Editing an Antibody Against a RelE/StbE Family Toxin

A tyrosine on a helix, with arginines and a second tyrosine nearby, marks this site on a type II toxin-antitoxin system mRNA interferase toxin of the RelE/StbE family, from the Microgenomates group. The binder was an antibody Fv. All structures, and all judgments of whether an edit strengthened, weakened or maintained binding, were computed rather than measured.

Target: MEIEFGSKFNRKLIKIYRKNRSVGYKIDRKINILTTNPDAGALRLHKLSGEKRGYWSISIESDLRIIFCFTKAGILLTDIGSHDEVY

Starting design: VH: QVQLVQSGAEVKKPGESLKISCKGSGYTFTDYSIGWVRQKPGKGLEWVGIIDPRDSYTRYSPSFQGLVTFSADKSSSTAYLQWSSLQASDTAIYYCARELGVLGVADDTVWGQGTTVTVSS VL: QSVLTQPPSASGTPGQRVTISCSGGSSKIRSYIVNWYQQLPATAPKLLIYNNDYRPSGVSDRFSGSKSGTSASLAISGLQSVDEADYFCAAFDFSKRRLLFGGGTKLTVL

Here is the predicted structure of the unmutated complex.
């Protein structure tokens, strides 16, 4: 499974990492789980609806999630942030 | 002052085990990951992987998976790189570096001085 | 072979401006955050440029980074003999979750 990181995701990831390094490590670990065991309960993987139809979400911590979509080769990470920032 | 001090040079034979060390000082050791890099004689840099000393979480470069083991000792602020059975192709300089390979975006990377490992019959 | 391609060597005379390129294919470098490392002879590498074009504290402003289209570049202005070193670009490969280094460029000051 290939993972592509969208430019918006990367810019936000860099900011999060610099502000709180520990959160950056959590993100790295959750992405690893997503690639090896996407059905793990810790991810809280679910489909999105409405304007985000075709996208999925995983939880990093209580108010931080990653938004992604599936591609032919794997997944594209498109956004990261709080509920209000990404929906 | 932030420093990473690595253990001294090693001369080994194929099949022998080896554990080299990287001691951090001047910062809170458990707040930062430690990356490992290999440089074969006359060659470029190769990322070996990372360890998070807080809980010993590790990620290895695919080409090193199963060939080396990382560990860390919080009480001595020391990270380790270990082989169970050395090969001649392991001959290289091995560097540790703070924050090298967690998403690749660190601005505060600090490198150790390197440990030369020579493996020959 | 390295995924990040650098010329194996570069040269210049004192006072000149020299550039070193780093490419990862037509679309890959555009997506990467690129760092540059300097390795002086018989020493550990050191961070020279991060986040494409930022300098860490203590790095001379003669060094600059840029990224355009399909390549990144390191520029060294006012070339000095102490700049004679190996220079490596680096980027994180998100697909393989590994740090990539370019093959390195040996800079000779004539």
């Amino acid at each position: 499974m290939e993972i592509e990181f969208g430019s918006k995701f990367n810019r936000k990831l860099i900011k999060i990492y610099r502000k709180n390094r520990s959160v950056g490590y959590k993100i790295d670990r959750k992405i690893n789980i997503l690639t090896t065991n996407p059905d793990a309960g810790a991810l809280r993987l679910h489909k999105l609806s409405g304007e985000k139809r075709g996208y999925w979400s995983i939880s990093i911590e209580s108010d931080l999630r990653i938004i992604f979509c599936f591609t032919k080769a794997g997944i594209l990470l498109t956004d990261i942030g709080s509920h209000d920032e990404v929906y | 002052q932030v420093q990473l001090v690595q253990s001294g040079a090693e001369v080994k034979k194929p099949g022998e085990s080896l554990k080299i060390s990287c001691k951090g000082s001047g910062y809170t050791f458990t707040d930062y990951s430690i990356g490992w890099v290999r440089q074969k004689p006359g060659k470029g840099l190769e990322w070996v992987g990372i360890i998070d000393p807080r809980d010993s979480y590790t990620r290895y470069s695919p080409s090193f998976q199963g060939l080396v083991t990382f560990s860390a000792d919080k009480s001595s602020s020391t990270a380790y790189l270990q082989w169970s059975s050395l090969q001649a192709s392991d001959t290289a300089i091995y560097y540790c570096a703070r924050e090298l390979g967690v998403l690749g975006v660190a601005d505060d990377t600090v490198w150790g001085q390197g440990t030369t490992v020579t493996v020959s019959s | 072979q390295s995924v990040l391609t650098q010329p194996p060597s570069a040269s210049g005379t004192p006072g000149q401006r020299v550039t070193i390129s780093c490419s990862g294919g037509s679309s890959k470098i555009r997506s990467y955050i690129v760092n540059w490392y300097q390795q002086l002879p018989a020493t550990a590498p050191k961070l020279l440029i991060y986040n494409n074009d930022y300098r860490p504290s203590g790095v001379s402003d003669r060094f600059s980074g840029s990224k355009s289209g399909t390549s990144a570049s390191l520029a060294i202005s006012g070339l000095q003999s102490v700049d004679e070193a190996d220079y490596f670009c680096a980027a994180f490969d998100f697909s393989k979750r590994r740090l990539l280094f370019g093959g390195g460029t040996k800079l000779t000051v004539l």

Numbering is sequential along each chain. Antibody residues are labelled heavy or light; unlabelled residues belong to the target.

Design 1. Heavy Ser33Gly + heavy Glu99Ile changed a CDR-H1 serine with a backbone hydrogen bond to Tyr25, and a CDR-H3 glutamate that hydrogen-bonded to Tyr17 and Tyr25 and formed a salt bridge with Arg21. The design scored below the start. No reliable pose emerged, but isoleucine can supply none of the glutamate's polar bonds, a likely cost.

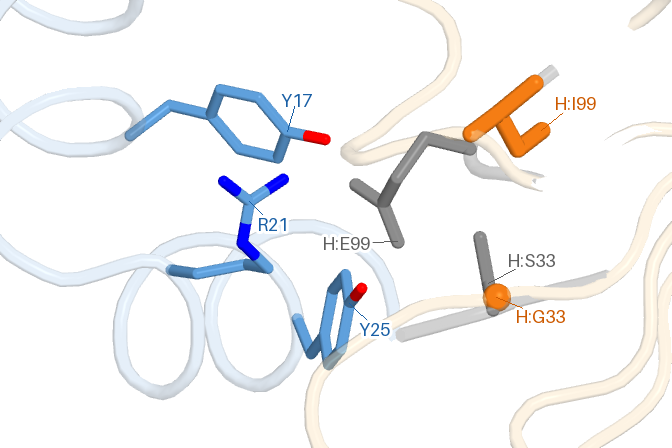
Heavy Ser33Gly + heavy Glu99Ile overlaid on the earlier pose near Tyr17, Arg21 and Tyr25, with old side chains gray, new ones orange and target residues blue. The close-ups each come from a single predicted structure, whose polar contacts are dashed; a bond that most other predictions lack is treated as absent in the text.

Design 2. Light Phe94Thr + light Arg97Tyr altered CDR-L3, where the phenylalanine lay against Phe5 and the arginine paired with Asp28 and touched Asn32. The pair was predicted to be very harmful. The complex could not be modelled confidently; lost charge pairing or reduced nonpolar contact may have contributed.

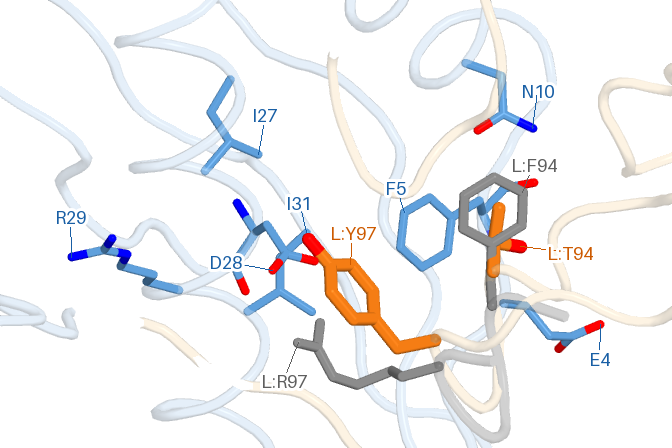
Light Phe94Thr + light Arg97Tyr overlaid on the earlier pose near Phe5 and Asp28.

Design 3. Heavy Glu99Asp + light Phe94Leu replaced the acid facing Tyr17, Arg21 and Tyr25 and the ring against Phe5. This scored above the start and became the best design so far. The shorter acid kept both hydrogen bonds and the salt bridge, while leucine reached Ile3 as well as Phe5. Heavy Asp107 also paired with Arg21. Both edits preserved their position's chemistry, perhaps with a better fit.

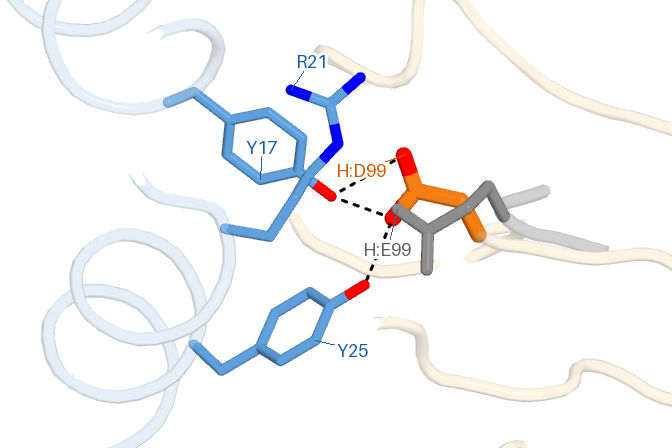
Heavy Glu99Asp beside Tyr17, Arg21 and Tyr25.

Design 4. Heavy Val105Asn + light Asn51Gln changed a CDR-H3 valine resting on Leu13, Ile14 and Tyr17, and a CDR-L2 asparagine that hydrogen-bonded to Asn10 and touched Ile14. It scored far below design 3, without a dependable pose. An amide probably suited the valine's hydrophobic patch poorly, and glutamine may have been too long for the Asn10 bond.

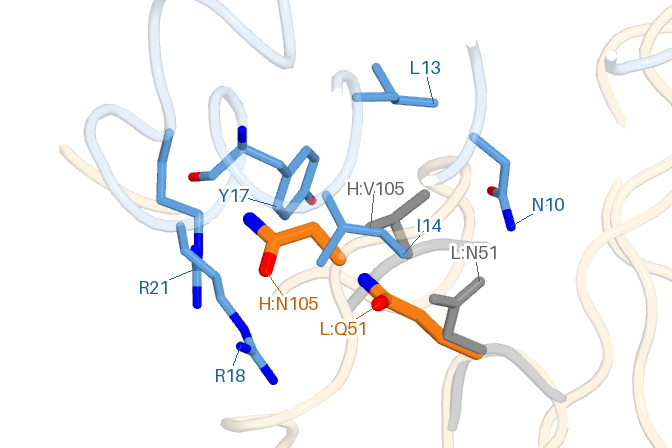
Heavy Val105Asn + light Asn51Gln overlaid on the earlier pose near Asn10, Leu13, Ile14 and Tyr17.

Design 5. Heavy Val102Trp + heavy Leu103Asn altered neighbours in CDR-H3. The valine had contacted Tyr17, Tyr25 and Asp28; the leucine, Leu13, Ile27 and Asp28. The prediction was of considerable harm. Tryptophan retained only Tyr25, while asparagine touched Tyr17 and hydrogen-bonded to Asp28, which heavy Arg59 no longer paired with. The new bond probably could not repay the lost hydrophobic packing.

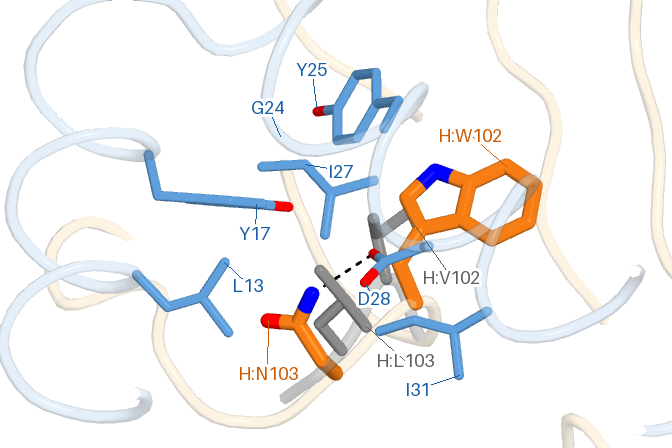
Heavy Val102Trp + heavy Leu103Asn among Leu13, Tyr17, Tyr25, Ile27 and Asp28.

Design 6. Heavy Asp31Ser + heavy Val102Leu + light Ile33Asn changed a CDR-H1 aspartate grazing Arg21 and Tyr25, the valine against Tyr17, Tyr25 and Asp28, and a CDR-L1 isoleucine against Phe5 and Asn10. Predicted to be helpful, all three were carried forward. The serine and leucine made only faint contact, but the asparagine kept Phe5 and hydrogen-bonded to Asn10. That amide pairing was a plausible source of the gain, though it was not tested alone.

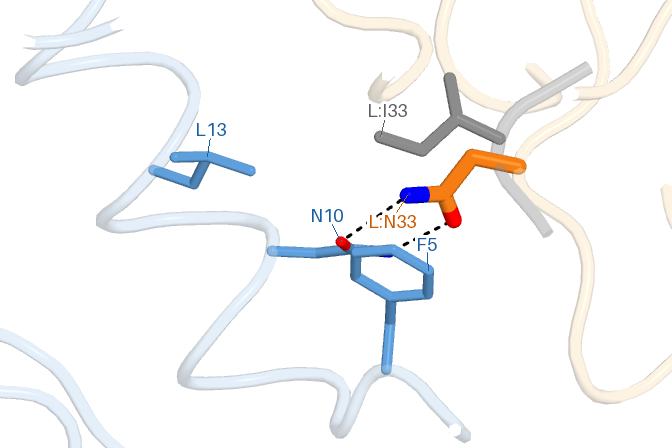
Light Ile33Asn beside Phe5, Asn10 and Leu13.

Design 7. Heavy Ala106Phe + light Asn33Val replaced a CDR-H3 alanine touching Tyr17 and the asparagine bonded to Asn10. The result scored below design 6. Phenylalanine spread over Tyr17, Arg18 and Arg21, but the pose shifted, valine merely brushed Ile14, and heavy Asp99 lost its bond to Tyr17. The extra ring contact apparently did not offset the lost hydrogen bonds.

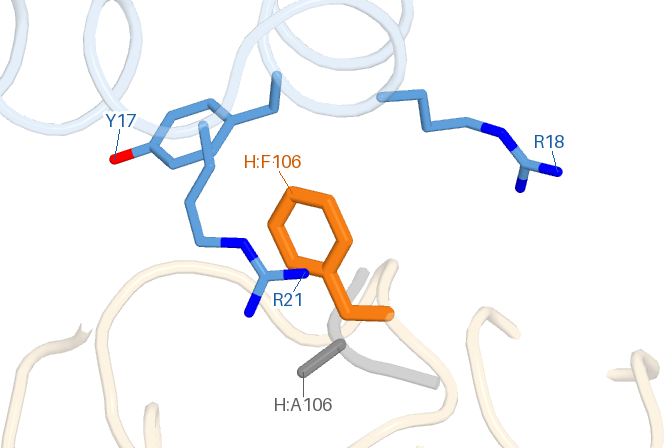
Heavy Ala106Phe near Tyr17, Arg18 and Arg21, with the old binder overlaid on the new pose.

Design 8. Heavy Leu103Trp + light Tyr50Leu changed the leucine among Phe5, Leu13, Asp28 and Ile31, and a framework tyrosine hydrogen-bonded to Arg18. It scored far below the best design so far. Tryptophan added Phe9 and Ile27, but light Leu50 could not bond to Arg18, and heavy Asp99 and heavy Val105 stopped packing against Tyr17. The large ring may have displaced its neighbours.

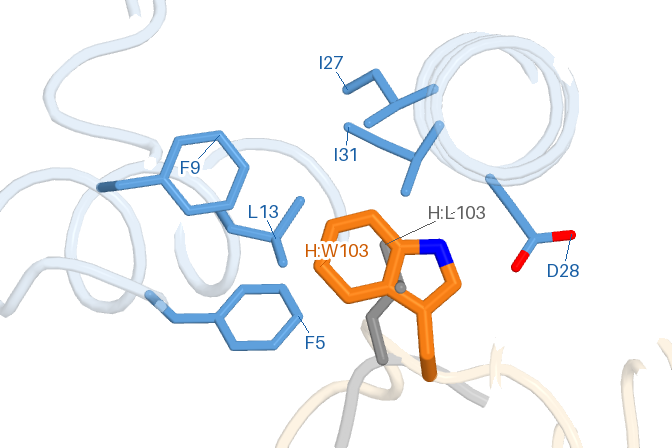
Heavy Leu103Trp among Phe5, Phe9, Leu13, Ile27, Asp28 and Ile31.

Design 9. Heavy Tyr57Phe + light Asn52Ile altered a CDR-H2 ring lying against Arg29 and a CDR-L2 asparagine that only skimmed Asn10. These edits were predicted to be harmful. Phenylalanine kept the Arg29 contact, isoleucine found no lasting partner, and light Arg97 gained bonds to Asp28. The contacts did not explain the decline.

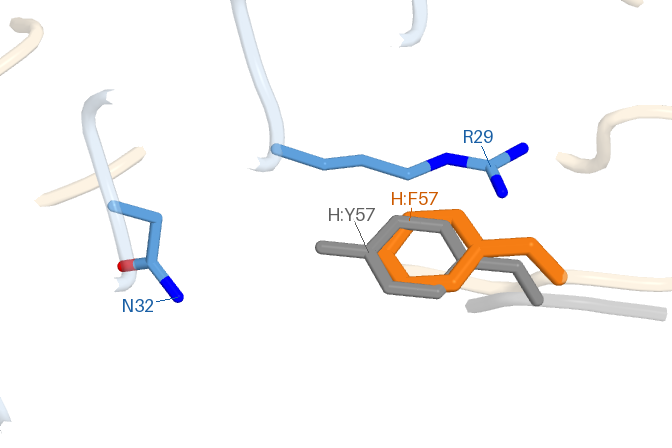
Heavy Tyr57Phe beside Arg29 and Asn32.

Design 10. Heavy Leu103Thr + light Arg30Tyr replaced the leucine touching Phe5, Leu13, Asp28 and Ile31, and a CDR-L1 arginine against Glu4. The design fell far below design 6. Threonine reached only Asp28, and tyrosine made no stable contact. Leaving the hydrophobic patch unfilled and removing a positive charge beside Glu4 were both likely costs.

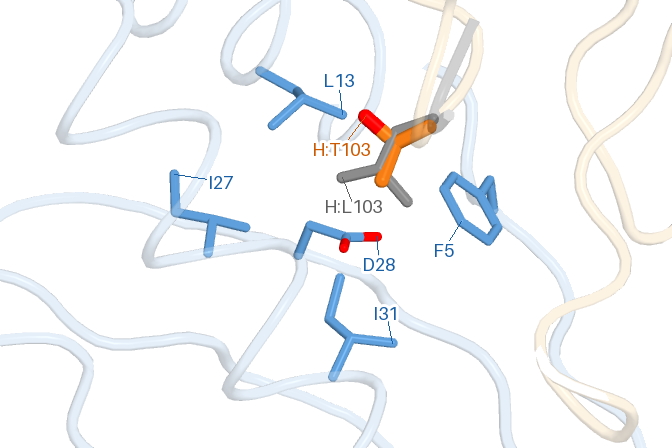
Heavy Leu103Thr near Phe5, Leu13, Ile27, Asp28 and Ile31.

Design 11. Light Asp53Asn + light Leu94Tyr changed a CDR-L2 aspartate with no persistent contact and the leucine against Ile3, Phe5 and Ile31. It scored above design 6, and both edits were retained. The asparagine remained out of contact. Tyrosine packed against Ile3, Ile31 and Asn32 and hydrogen-bonded to Asp28, while heavy Leu103 added Tyr17 and Ile27. A ring with a polar tip seemed to suit this mixed surface, although the lost charge may also have mattered.

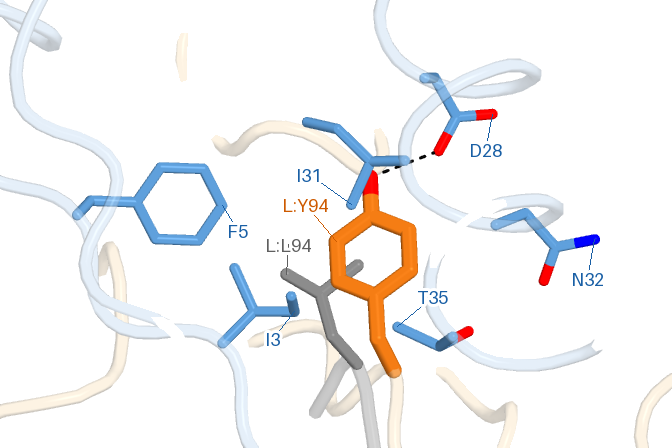
Light Leu94Tyr among Ile3, Phe5, Asp28, Ile31 and Asn32.

Design 12. Heavy Tyr57Lys + light Tyr50Ile + light Tyr94Phe replaced three tyrosines: the first lay against Arg29, the second bonded to Arg18 and the third to Asp28. The combination was predicted to be very harmful. In a shifted pose, lysine had no regular partner, isoleucine touched Ile14, and phenylalanine met Phe5 and Ile31. Both hydrogen bonds vanished, as did the salt bridge from heavy Asp52 to Arg29, which the lysine may have repelled.

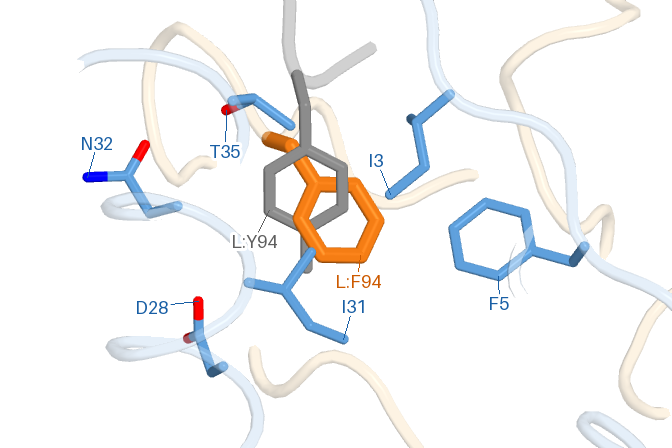
Light Tyr94Phe near Ile3, Phe5, Asp28, Ile31 and Asn32.

Design 13. Heavy Asp99Leu + light Asn33Pro changed the acid joining Tyr17, Arg21 and Tyr25, and the amide bonded to Asn10. This scored far below design 11. Leucine only grazed Tyr25, and proline scarcely reached Phe5 and Asn10. As in designs 1 and 7, nonpolar side chains seemed poor substitutes at these positions.

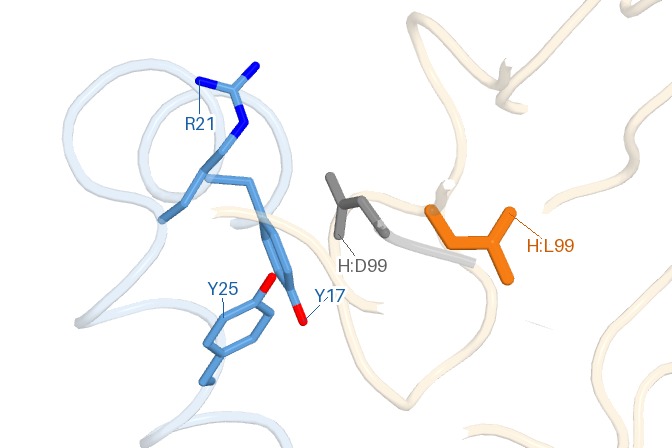
Heavy Asp99Leu beside Tyr17, Arg21 and Tyr25.

Design 14. Light Asn33Asp + light Tyr50Phe altered the hydrogen-bond partners of Asn10 and Arg18. Despite the similar shapes, great harm was predicted. The pose moved, aspartate faintly touched Ile14, and phenylalanine lost contact. Both bonds disappeared, suggesting that the amide, the hydroxyl or both mattered beyond shape.

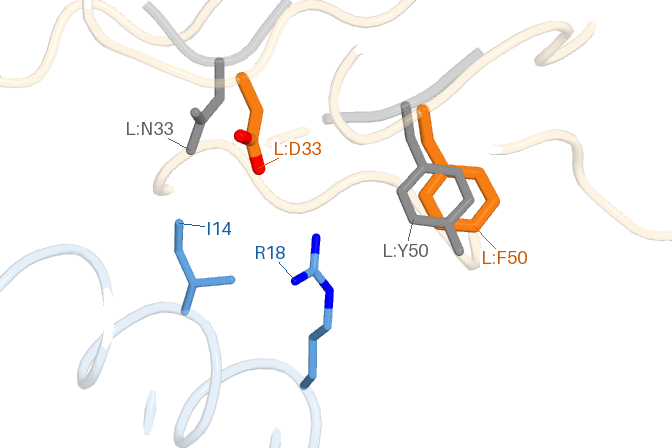
Light Asn33Asp + light Tyr50Phe near Ile14 and Arg18, with the old binder overlaid on the new pose.

Design 15. Heavy Ser33Arg + light Tyr94Asn replaced the serine against Tyr25 and the tyrosine spanning Ile3, Asp28, Ile31 and Asn32. The pair was predicted to be harmless, scoring about level with design 11, which stayed in place. Arginine kept the Tyr25 contacts and added a salt bridge to Asp28, while asparagine touched only Ile3. The new pairing may have compensated for the lost tyrosine.

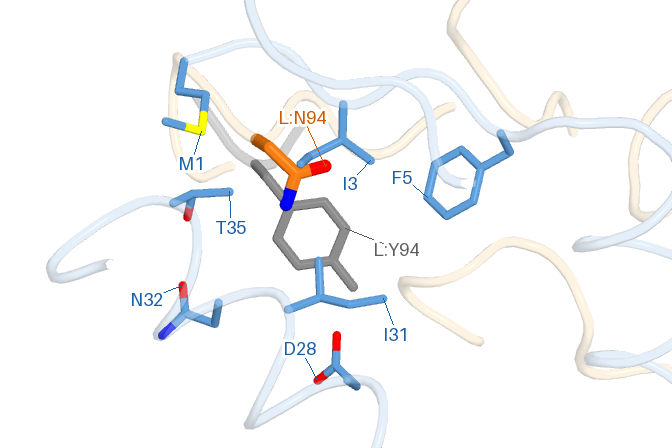
Light Tyr94Asn near Ile3, Phe5, Asp28, Ile31 and Asn32.

Design 11 was the best overall, scoring far above the start with a confidently predicted interface. It carried heavy Asp31Ser + heavy Glu99Asp + heavy Val102Leu + light Ile33Asn + light Asp53Asn + light Phe94Tyr.

Final design: VH: QVQLVQSGAEVKKPGESLKISCKGSGYTFTSYSIGWVRQKPGKGLEWVGIIDPRDSYTRYSPSFQGLVTFSADKSSSTAYLQWSSLQASDTAIYYCARDLGLLGVADDTVWGQGTTVTVSS VL: QSVLTQPPSASGTPGQRVTISCSGGSSKIRSYNVNWYQQLPATAPKLLIYNNNYRPSGVSDRFSGSKSGTSASLAISGLQSVDEADYFCAAFDYSKRRLLFGGGTKLTVL

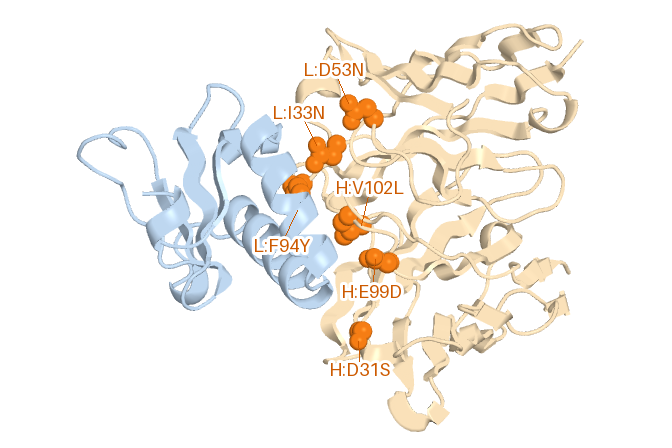
The final complex, with the target pale blue, the binder pale orange and side chains that differ from the start as orange spheres.

Edits were always combined, so the preferences at single positions remain inferences. The predictions favored an acid at heavy 99 to join Tyr17, Arg21 and Tyr25, and medium-sized aliphatic side chains at heavy 103 and 105 to cover the patch around Phe5, Leu13, Ile14 and Tyr17. They favored asparagines at light 33 and 51 for Asn10, and tyrosine at light 50 for Arg18. Tyrosine also suited light 94, reaching Asp28, though asparagine was tolerated there alongside arginine at heavy 33.

Around these positions, the favored design paired opposite charges: heavy Asp52 and Asp55 with Arg29, heavy Asp107 and Asp108 with Arg21, heavy Arg59 with Asp28, and light Arg30 with Glu4. The predictions argued against nonpolar residues at heavy 99 or light 33, an acid at light 33, polar residues at heavy 103 or 105, tryptophan at heavy 102 or 103, and replacing the tyrosines at light 50 and heavy 57.